# Shaping a nanobody against a DUF6310 domain protein

The target, a DUF6310 domain-containing protein from Cystobacterineae: MPHAGGANAHNKCADRIKNNSFPGWDVLVNGKQFDALVLATRTLWKVKTDDFDIHSPRSQAFFAKVKLPEIRREAKLAAQCGYNFVVGVKSAAHKAALEKLDKTLTIVVMNWC

The starting nanobody: QVQLQESGGGLVQAGGSLRLSCKASGIILSNYITTWYRQAPGKERELVALITTRGGTLTVDSVKGRFTISRDNVQNTVYLEMNNLKPEDTAVYYCNALIPETQEQYWGQGTQVTVSS

Structure prediction before any mutation:
Amino acid sequence: MPHAGGANAHNKCADRIKNNSFPGWDVLVNGKQFDALVLATRTLWKVKTDDFDIHSPRSQAFFAKVKLPEIRREAKLAAQCGYNFVVGVKSAAHKAALEKLDKTLTIVVMNWC
Amino acid sequence: QVQLQESGGGLVQAGGSLRLSCKASGIILSNYITTWYRQAPGKERELVALITTRGGTLTVDSVKGRFTISRDNVQNTVYLEMNNLKPEDTAVYYCNALIPETQEQYWGQGTQVTVSS
């Protein structure tokens, strides 16, 4: 399905994921929308383009904690449907914050963003 | 030359246990997400369990509590310990190693698990 919502920059980041099978489209999996799919590796992506680095370290930790429950649900749903799950972020600080909270998550810094 | 070699499959009675191994050469598995998949005849390949580069593990609900994935970095091997096996666990089990940033991936050849009632 075509991208629904999201800023133009967000959609551009998703569309430029290497080997993205459906650039310009969101992917619906069991009622949940993901930002990209790489079929060759069965990988679903969720893209976070927040300006994470503008926040203090304490605020960064708080924002990561608040977002974590939804990210975990997305990861579990992807696995139940047979897919790897990746969260794309814009900075190493965002990646580190999420990884500190949950080592089962796969977080990639989207340098093409 | 990268190679993933699965082993440890076989025939086992329901309620029994097996440990599958995925030994790698040409790559270091701790740098990859390593995933066990399975495929029964006539069905799509499905994800069973994975272990991340940071050592976090995830298992699907159908095998949660019965299957455990682990990694031995010295042996460069990922394991799937399967307990309380059921006939519906019968499948070819495949090992996959993936780097999501580059989409580099490798597959093993598979090992057959057959669970008799």

The site spans helices, strands and loops. The binder's CDR2 and nearby framework meet target K76, A79, Q80, E99, K103 and T104. CDR1 touches target T106, while CDR3 reaches from target T41 to V108. Numbering runs sequentially along each chain, without an antibody scheme.

All structures and changes in binding described here are computed, and none has been tested experimentally. Each candidate is made from the template, the best design so far.

## CDR2 and CDR3 around the site

Problem: What does L58N, a polar replacement in CDR2, do?

Solution: Predicted affinity is lower. Leucine rests against target A79, whereas asparagine hydrogen-bonds to the backbone of target T104. Nearby, binder T59 and D61 lose their bonds to target K76, and binder V60 leaves target Q80. The new bond apparently cannot repay those losses.

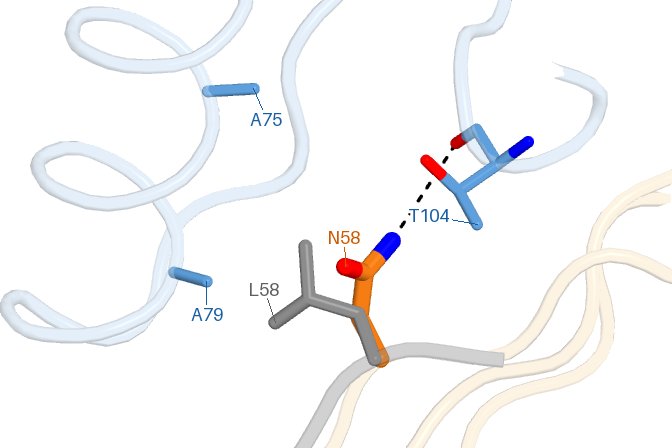
L58N, with the old side chain gray, the new one orange, and target A75, A79 and T104 blue. Throughout, dashed lines are the polar contacts of just the one model drawn; the text goes by what most predictions agree on, which may be fewer bonds.

Problem: How does E101W fare in CDR3?

Solution: It gives far lower predicted affinity. Glutamate lies against target V108 on a strand. Tryptophan may be too bulky here, but the model cannot place it reliably.

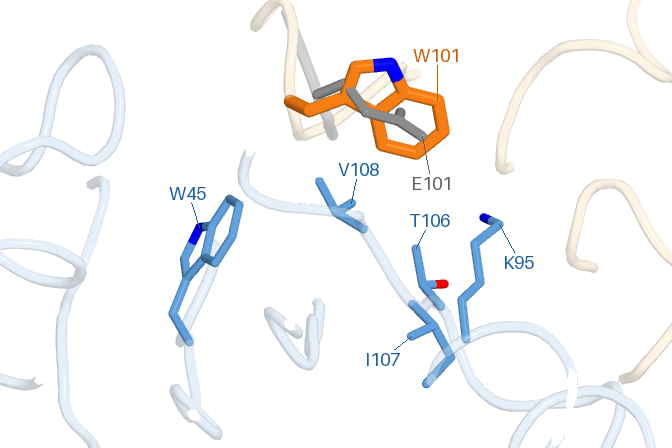
E101W near target W45, K95 and V108.

Problem: What follows from R54F+L58M in CDR2?

Solution: The pair lowers predicted affinity. In the template, R54 forms a salt bridge with target E99 and L58 touches target A79. Phenylalanine cannot form that bridge, but the candidate's pose is uncertain and either mutation could be responsible.

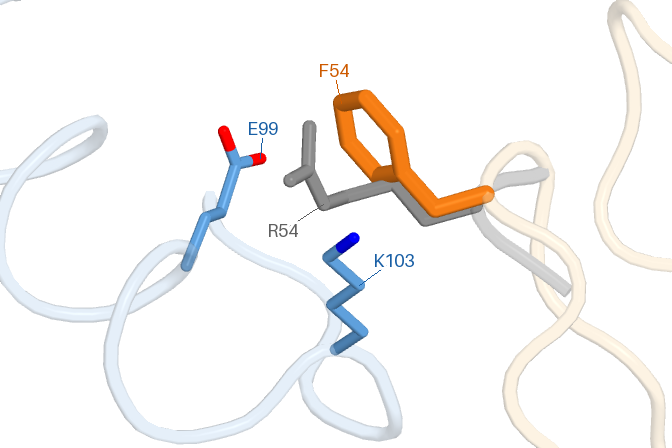
R54F beside target E99 and K103.

Problem: And R54H on its own?

Solution: Predicted affinity is again lower. Histidine is shorter than arginine and mostly neutral, so it probably pairs poorly with target E99, though no dependable pose confirms this.

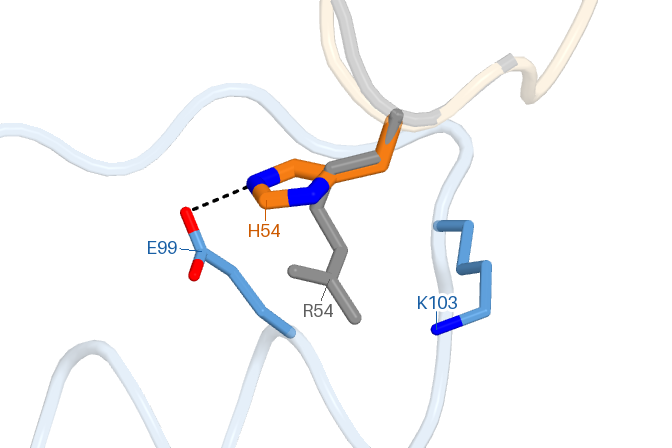
R54H beside target E99 and K103.

Problem: What happens when CDR3 takes L98F+Q103L?

Solution: This candidate has far lower predicted affinity. Binder L98 ordinarily touches target T41 and N84, while Q103 lies against target V38 and T41 and hydrogen-bonds to the latter. Added bulk or the missing amide could matter; the unresolved pose cannot separate them.

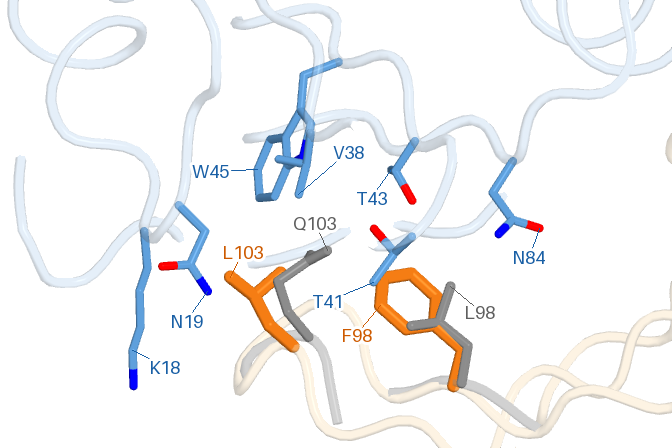
L98F+Q103L among target V38, T41, T43 and N84.

Problem: What does L58I do by moving a side-chain branch in CDR2?

Solution: Predicted affinity is far higher, and this becomes the template. Packing shifts from target A79 to T104. Elsewhere, binder Q103 gains a hydrogen bond to target T43, and binder P100 leaves target V86. Isoleucine plausibly fits against the T104 loop while sparing the neighboring helix contacts that asparagine disrupts.

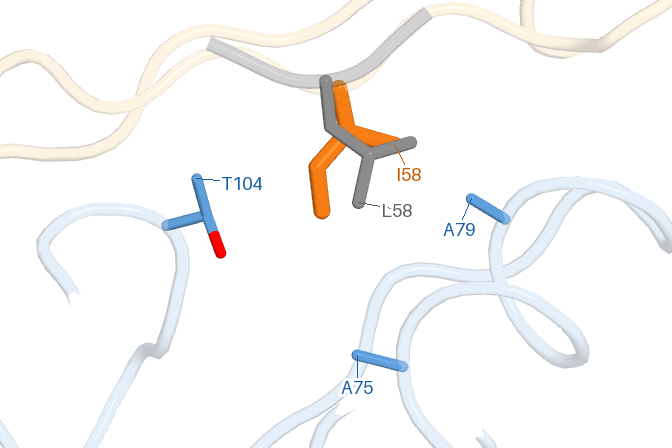
L58I with target A75, A79 and T104.

## The target's threonines

Problem: How does I33N+L98I, spanning CDR1 and CDR3, compare?

Solution: With higher predicted affinity, the pair is carried forward. Position 33 exchanges packing for a hydrogen bond with target T106, a strand residue whose hydroxyl suits an amide partner. Position 98 keeps target T41 but releases N84. This comparison alone cannot divide the credit.

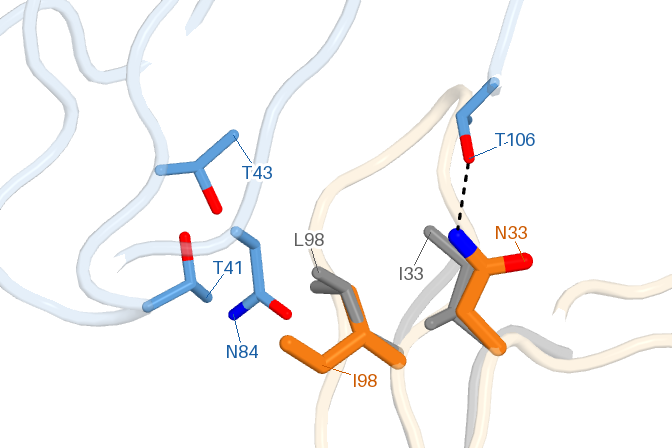
I33N+L98I with target T41, N84 and T106.

Problem: What comes of shortening that CDR3 side chain with I98V?

Solution: The result is lower predicted affinity. Valine still touches target T41, but binder T59 loses its backbone bond to target K76, and binder V60 parts from target Q80. The smaller residue may change how the whole binder sits.

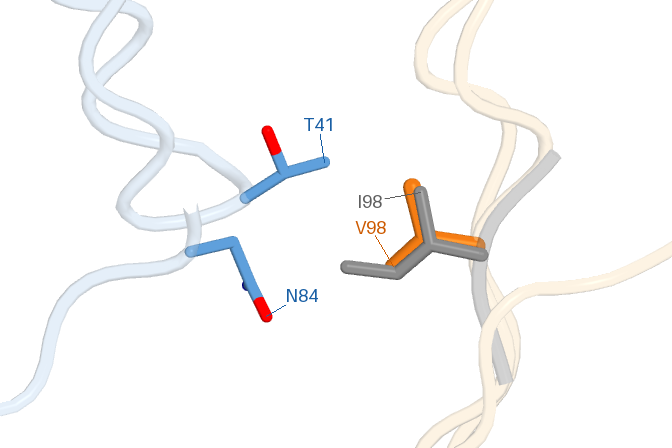
I98V near target T41 and N84.

Problem: How does CDR2 respond to G56W?

Solution: Predicted affinity is far lower. Glycine only grazes target K103 and T104. Tryptophan has no reliable placement; it may crowd that loop or disturb a backbone shape that needs glycine.

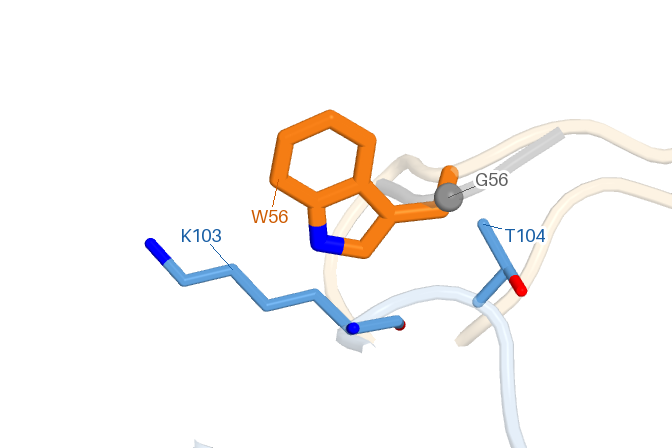
G56W beside target K103 and T104.

## The binder's loops and the target's charged residues

Problem: What does T102I do in CDR3?

Solution: Predicted affinity is about the same, so T102 stays. Threonine brushes target K18 and N19, while isoleucine finds no lasting partner. Changes elsewhere seem to cancel: for example, binder Q103 gains a bond to the target K18 backbone, while binder Y37 loses one to target N84.

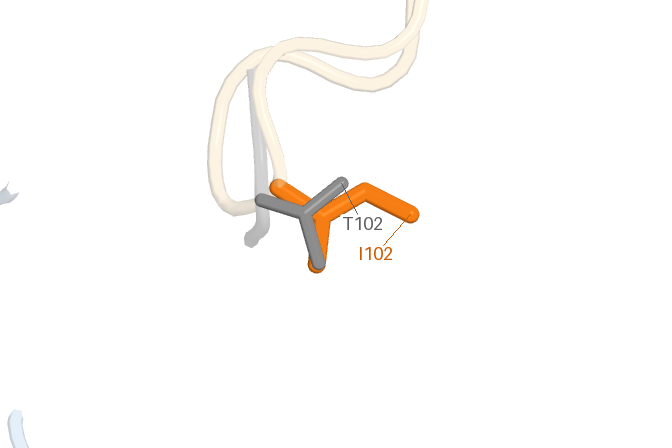
T102I, with no target residue close enough to draw.

Problem: What if L50A+R54G trims CDR2?

Solution: Lower predicted affinity follows. Position 50 loses its faint contact with target N84, and position 54 gives up the salt bridge to target E99 and most of its contact with K103. Binder I58 also leaves target T104. The missing bridge is a plausible contributor, consistent with R54H, but is not isolated here.

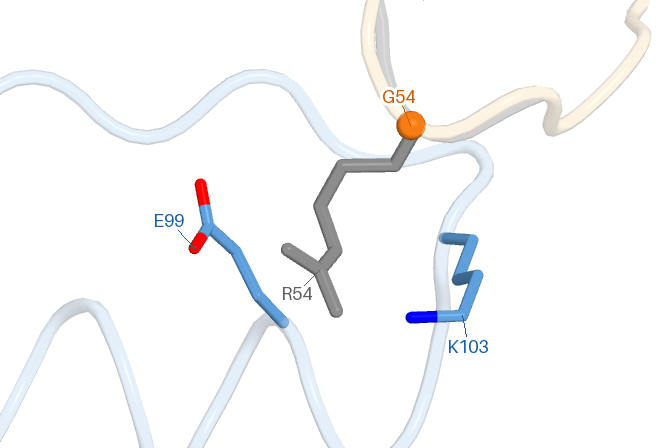
R54G beside target E99 and K103.

Problem: How does I58H fare in CDR2?

Solution: It lowers predicted affinity. Histidine keeps the packing against target T104, bonds to its backbone and reaches target A79. However, binder T59 switches its backbone bond from target K76 to Q80, V60 loses its packing, and D61 loses its salt bridge to target K76. As with asparagine, a polar group here seems to pull the neighboring segment out of place.

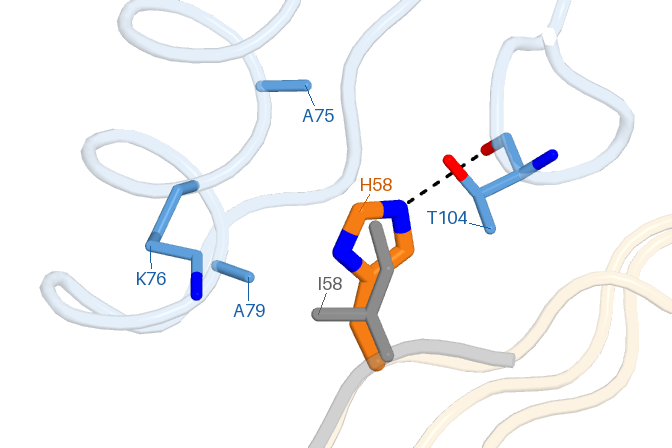
I58H with target K76, A79 and T104.

Problem: What is the effect of I99N in CDR3?

Solution: Predicted affinity is higher, and N99 joins the template. Neither residue holds a steady contact with the target, so the effect is probably indirect, through loop shape. Binder E101 gains a salt bridge to target K95, and binder T102 and Q103 gain hydrogen bonds to target K18. In exchange, Q103 lets go of target T41 and T43.

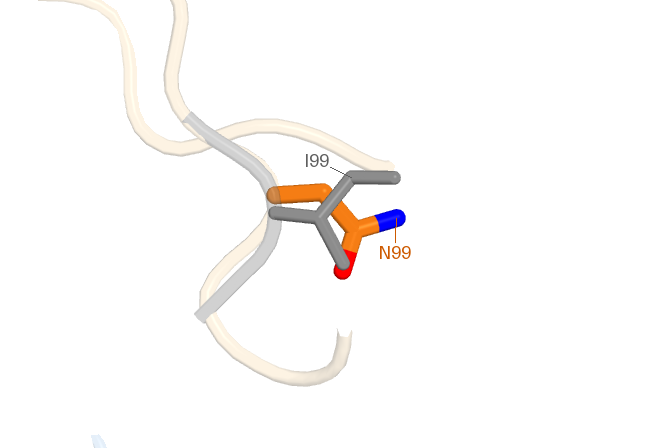
I99N, with no target residue within drawing range.

Problem: What happens with T52K in CDR2?

Solution: Predicted affinity comes out far lower. Threonine hydrogen-bonds to the target K103 backbone and nestles against T104. A long, positive lysine probably suits this close approach to another lysine poorly, although its pose is uncertain.

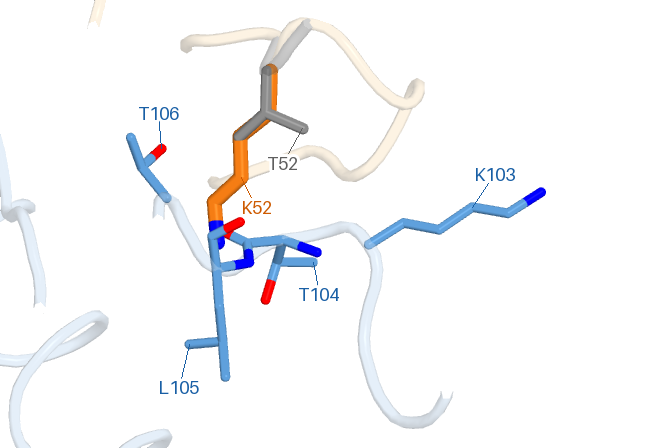
T52K laid onto the template's pose, near target K103, T104 and T106.

## Around target N84 and the rim

Problem: What does L50I change in CDR2?

Solution: Predicted affinity holds about level, and the template keeps L50. Leucine skims target N84; isoleucine skims both N84 and A79, apparently too lightly to matter.

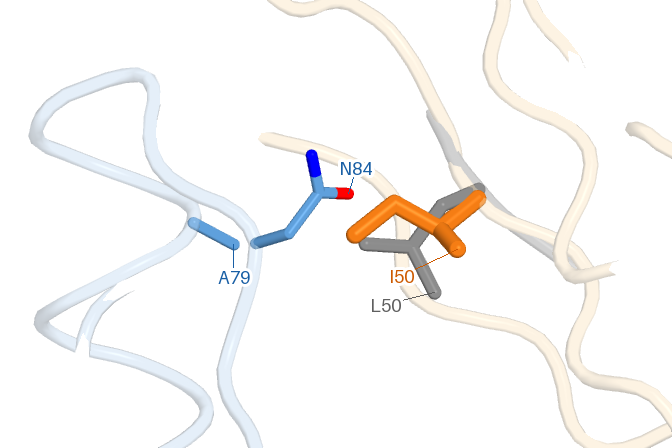
L50I near target A79 and N84.

Problem: How about N31I in CDR1?

Solution: There is little change in predicted affinity, and N31 remains. Neither side chain engages the target consistently, which may explain the indifference to polarity.

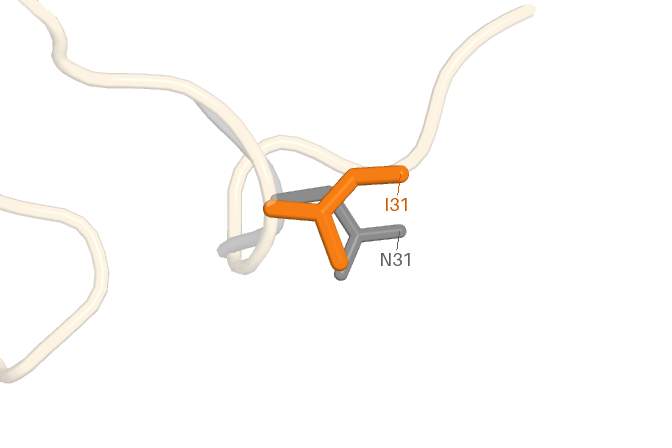
N31I, with no target residue near enough to show.

Problem: What does lengthening a CDR1 side chain with T35Q do?

Solution: It leaves predicted affinity essentially unchanged and is not kept. Glutamine settles against target N84, which threonine hardly reaches, but the closer contact brings no evident benefit.

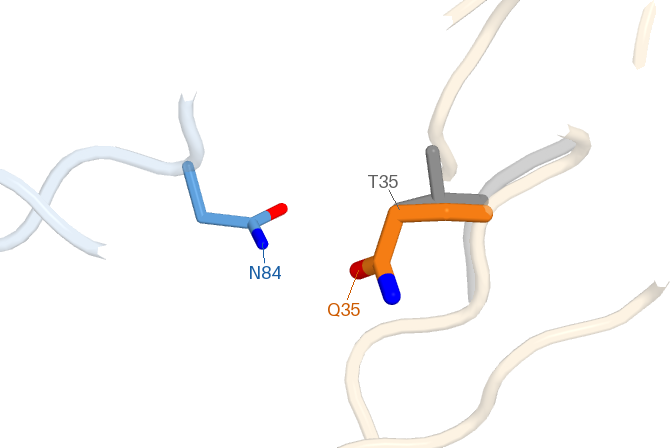
T35Q beside target N84.

Problem: What if I98L restores the original CDR3 residue?

Solution: Predicted affinity is similar, so I98 stays. Leucine retains target T41 and regains N84. Since the isomers appear interchangeable in this template, I33N probably accounts for the earlier gain from I33N+L98I.

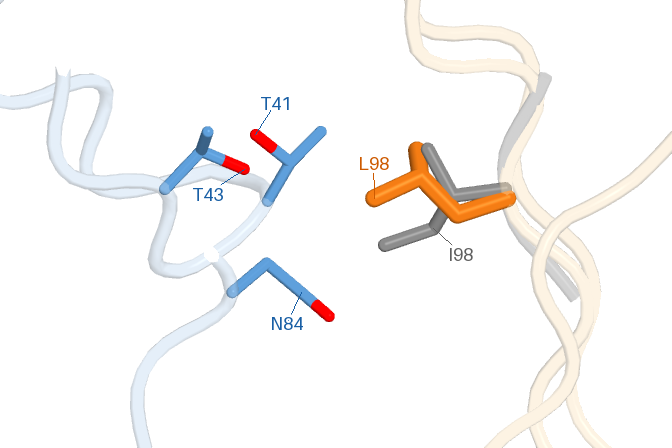
I98L with target T41, T43 and N84.

Problem: How does T57Y fare in CDR2?

Solution: Predicted affinity hardly moves, and the template stands. Both residues only graze target T104, suggesting that the ring finds room without finding a useful partner.

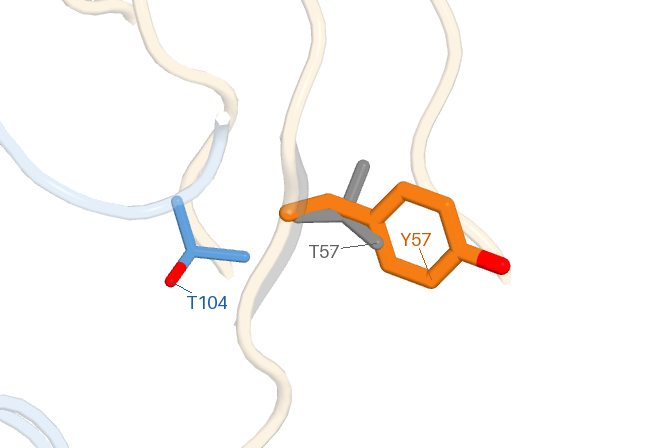
T57Y near target T104.

## The whole interface

The best design carries I33N+L58I+L98I+I99N. Its predicted affinity is far higher than that of the starting nanobody, and its interface is modeled with confidence.

Its sequence: QVQLQESGGGLVQAGGSLRLSCKASGIILSNYNTTWYRQAPGKERELVALITTRGGTITVDSVKGRFTISRDNVQNTVYLEMNNLKPEDTAVYYCNAINPETQEQYWGQGTQVTVSS

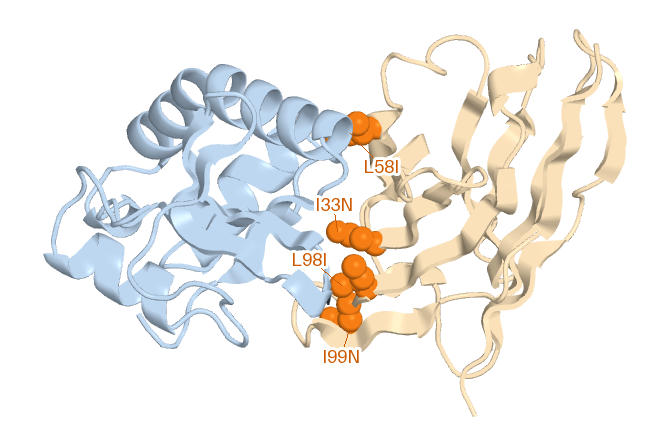
The final complex, with the target pale blue, the binder pale orange and the side chains that differ from the start as orange spheres.

In CDR2, the predictions favor isoleucine at 58 against target T104, a small hydrogen-bonding threonine at 52 for the target K103 backbone, and arginine at 54 opposite target E99. They also favor keeping framework V60 and D61 against the target helix bearing K76 and Q80.

In CDR1, asparagine at 33 appears to suit target T106. CDR3 does best with isoleucine or leucine at 98 against target T41 and asparagine at 99, in a loop that offers E101 to target K95 and Q103 to target K18 and N19.

The models argue against tryptophan at 56 or 101, lysine at 52, asparagine or histidine at 58, valine at 98, the pair L98F+Q103L, and replacing R54. Single mutations at the lightly engaged or free positions 31, 35, 50, 57 and 102 make little predicted difference. Above all, they favor judging a new hydrogen bond by what happens to the contacts around it.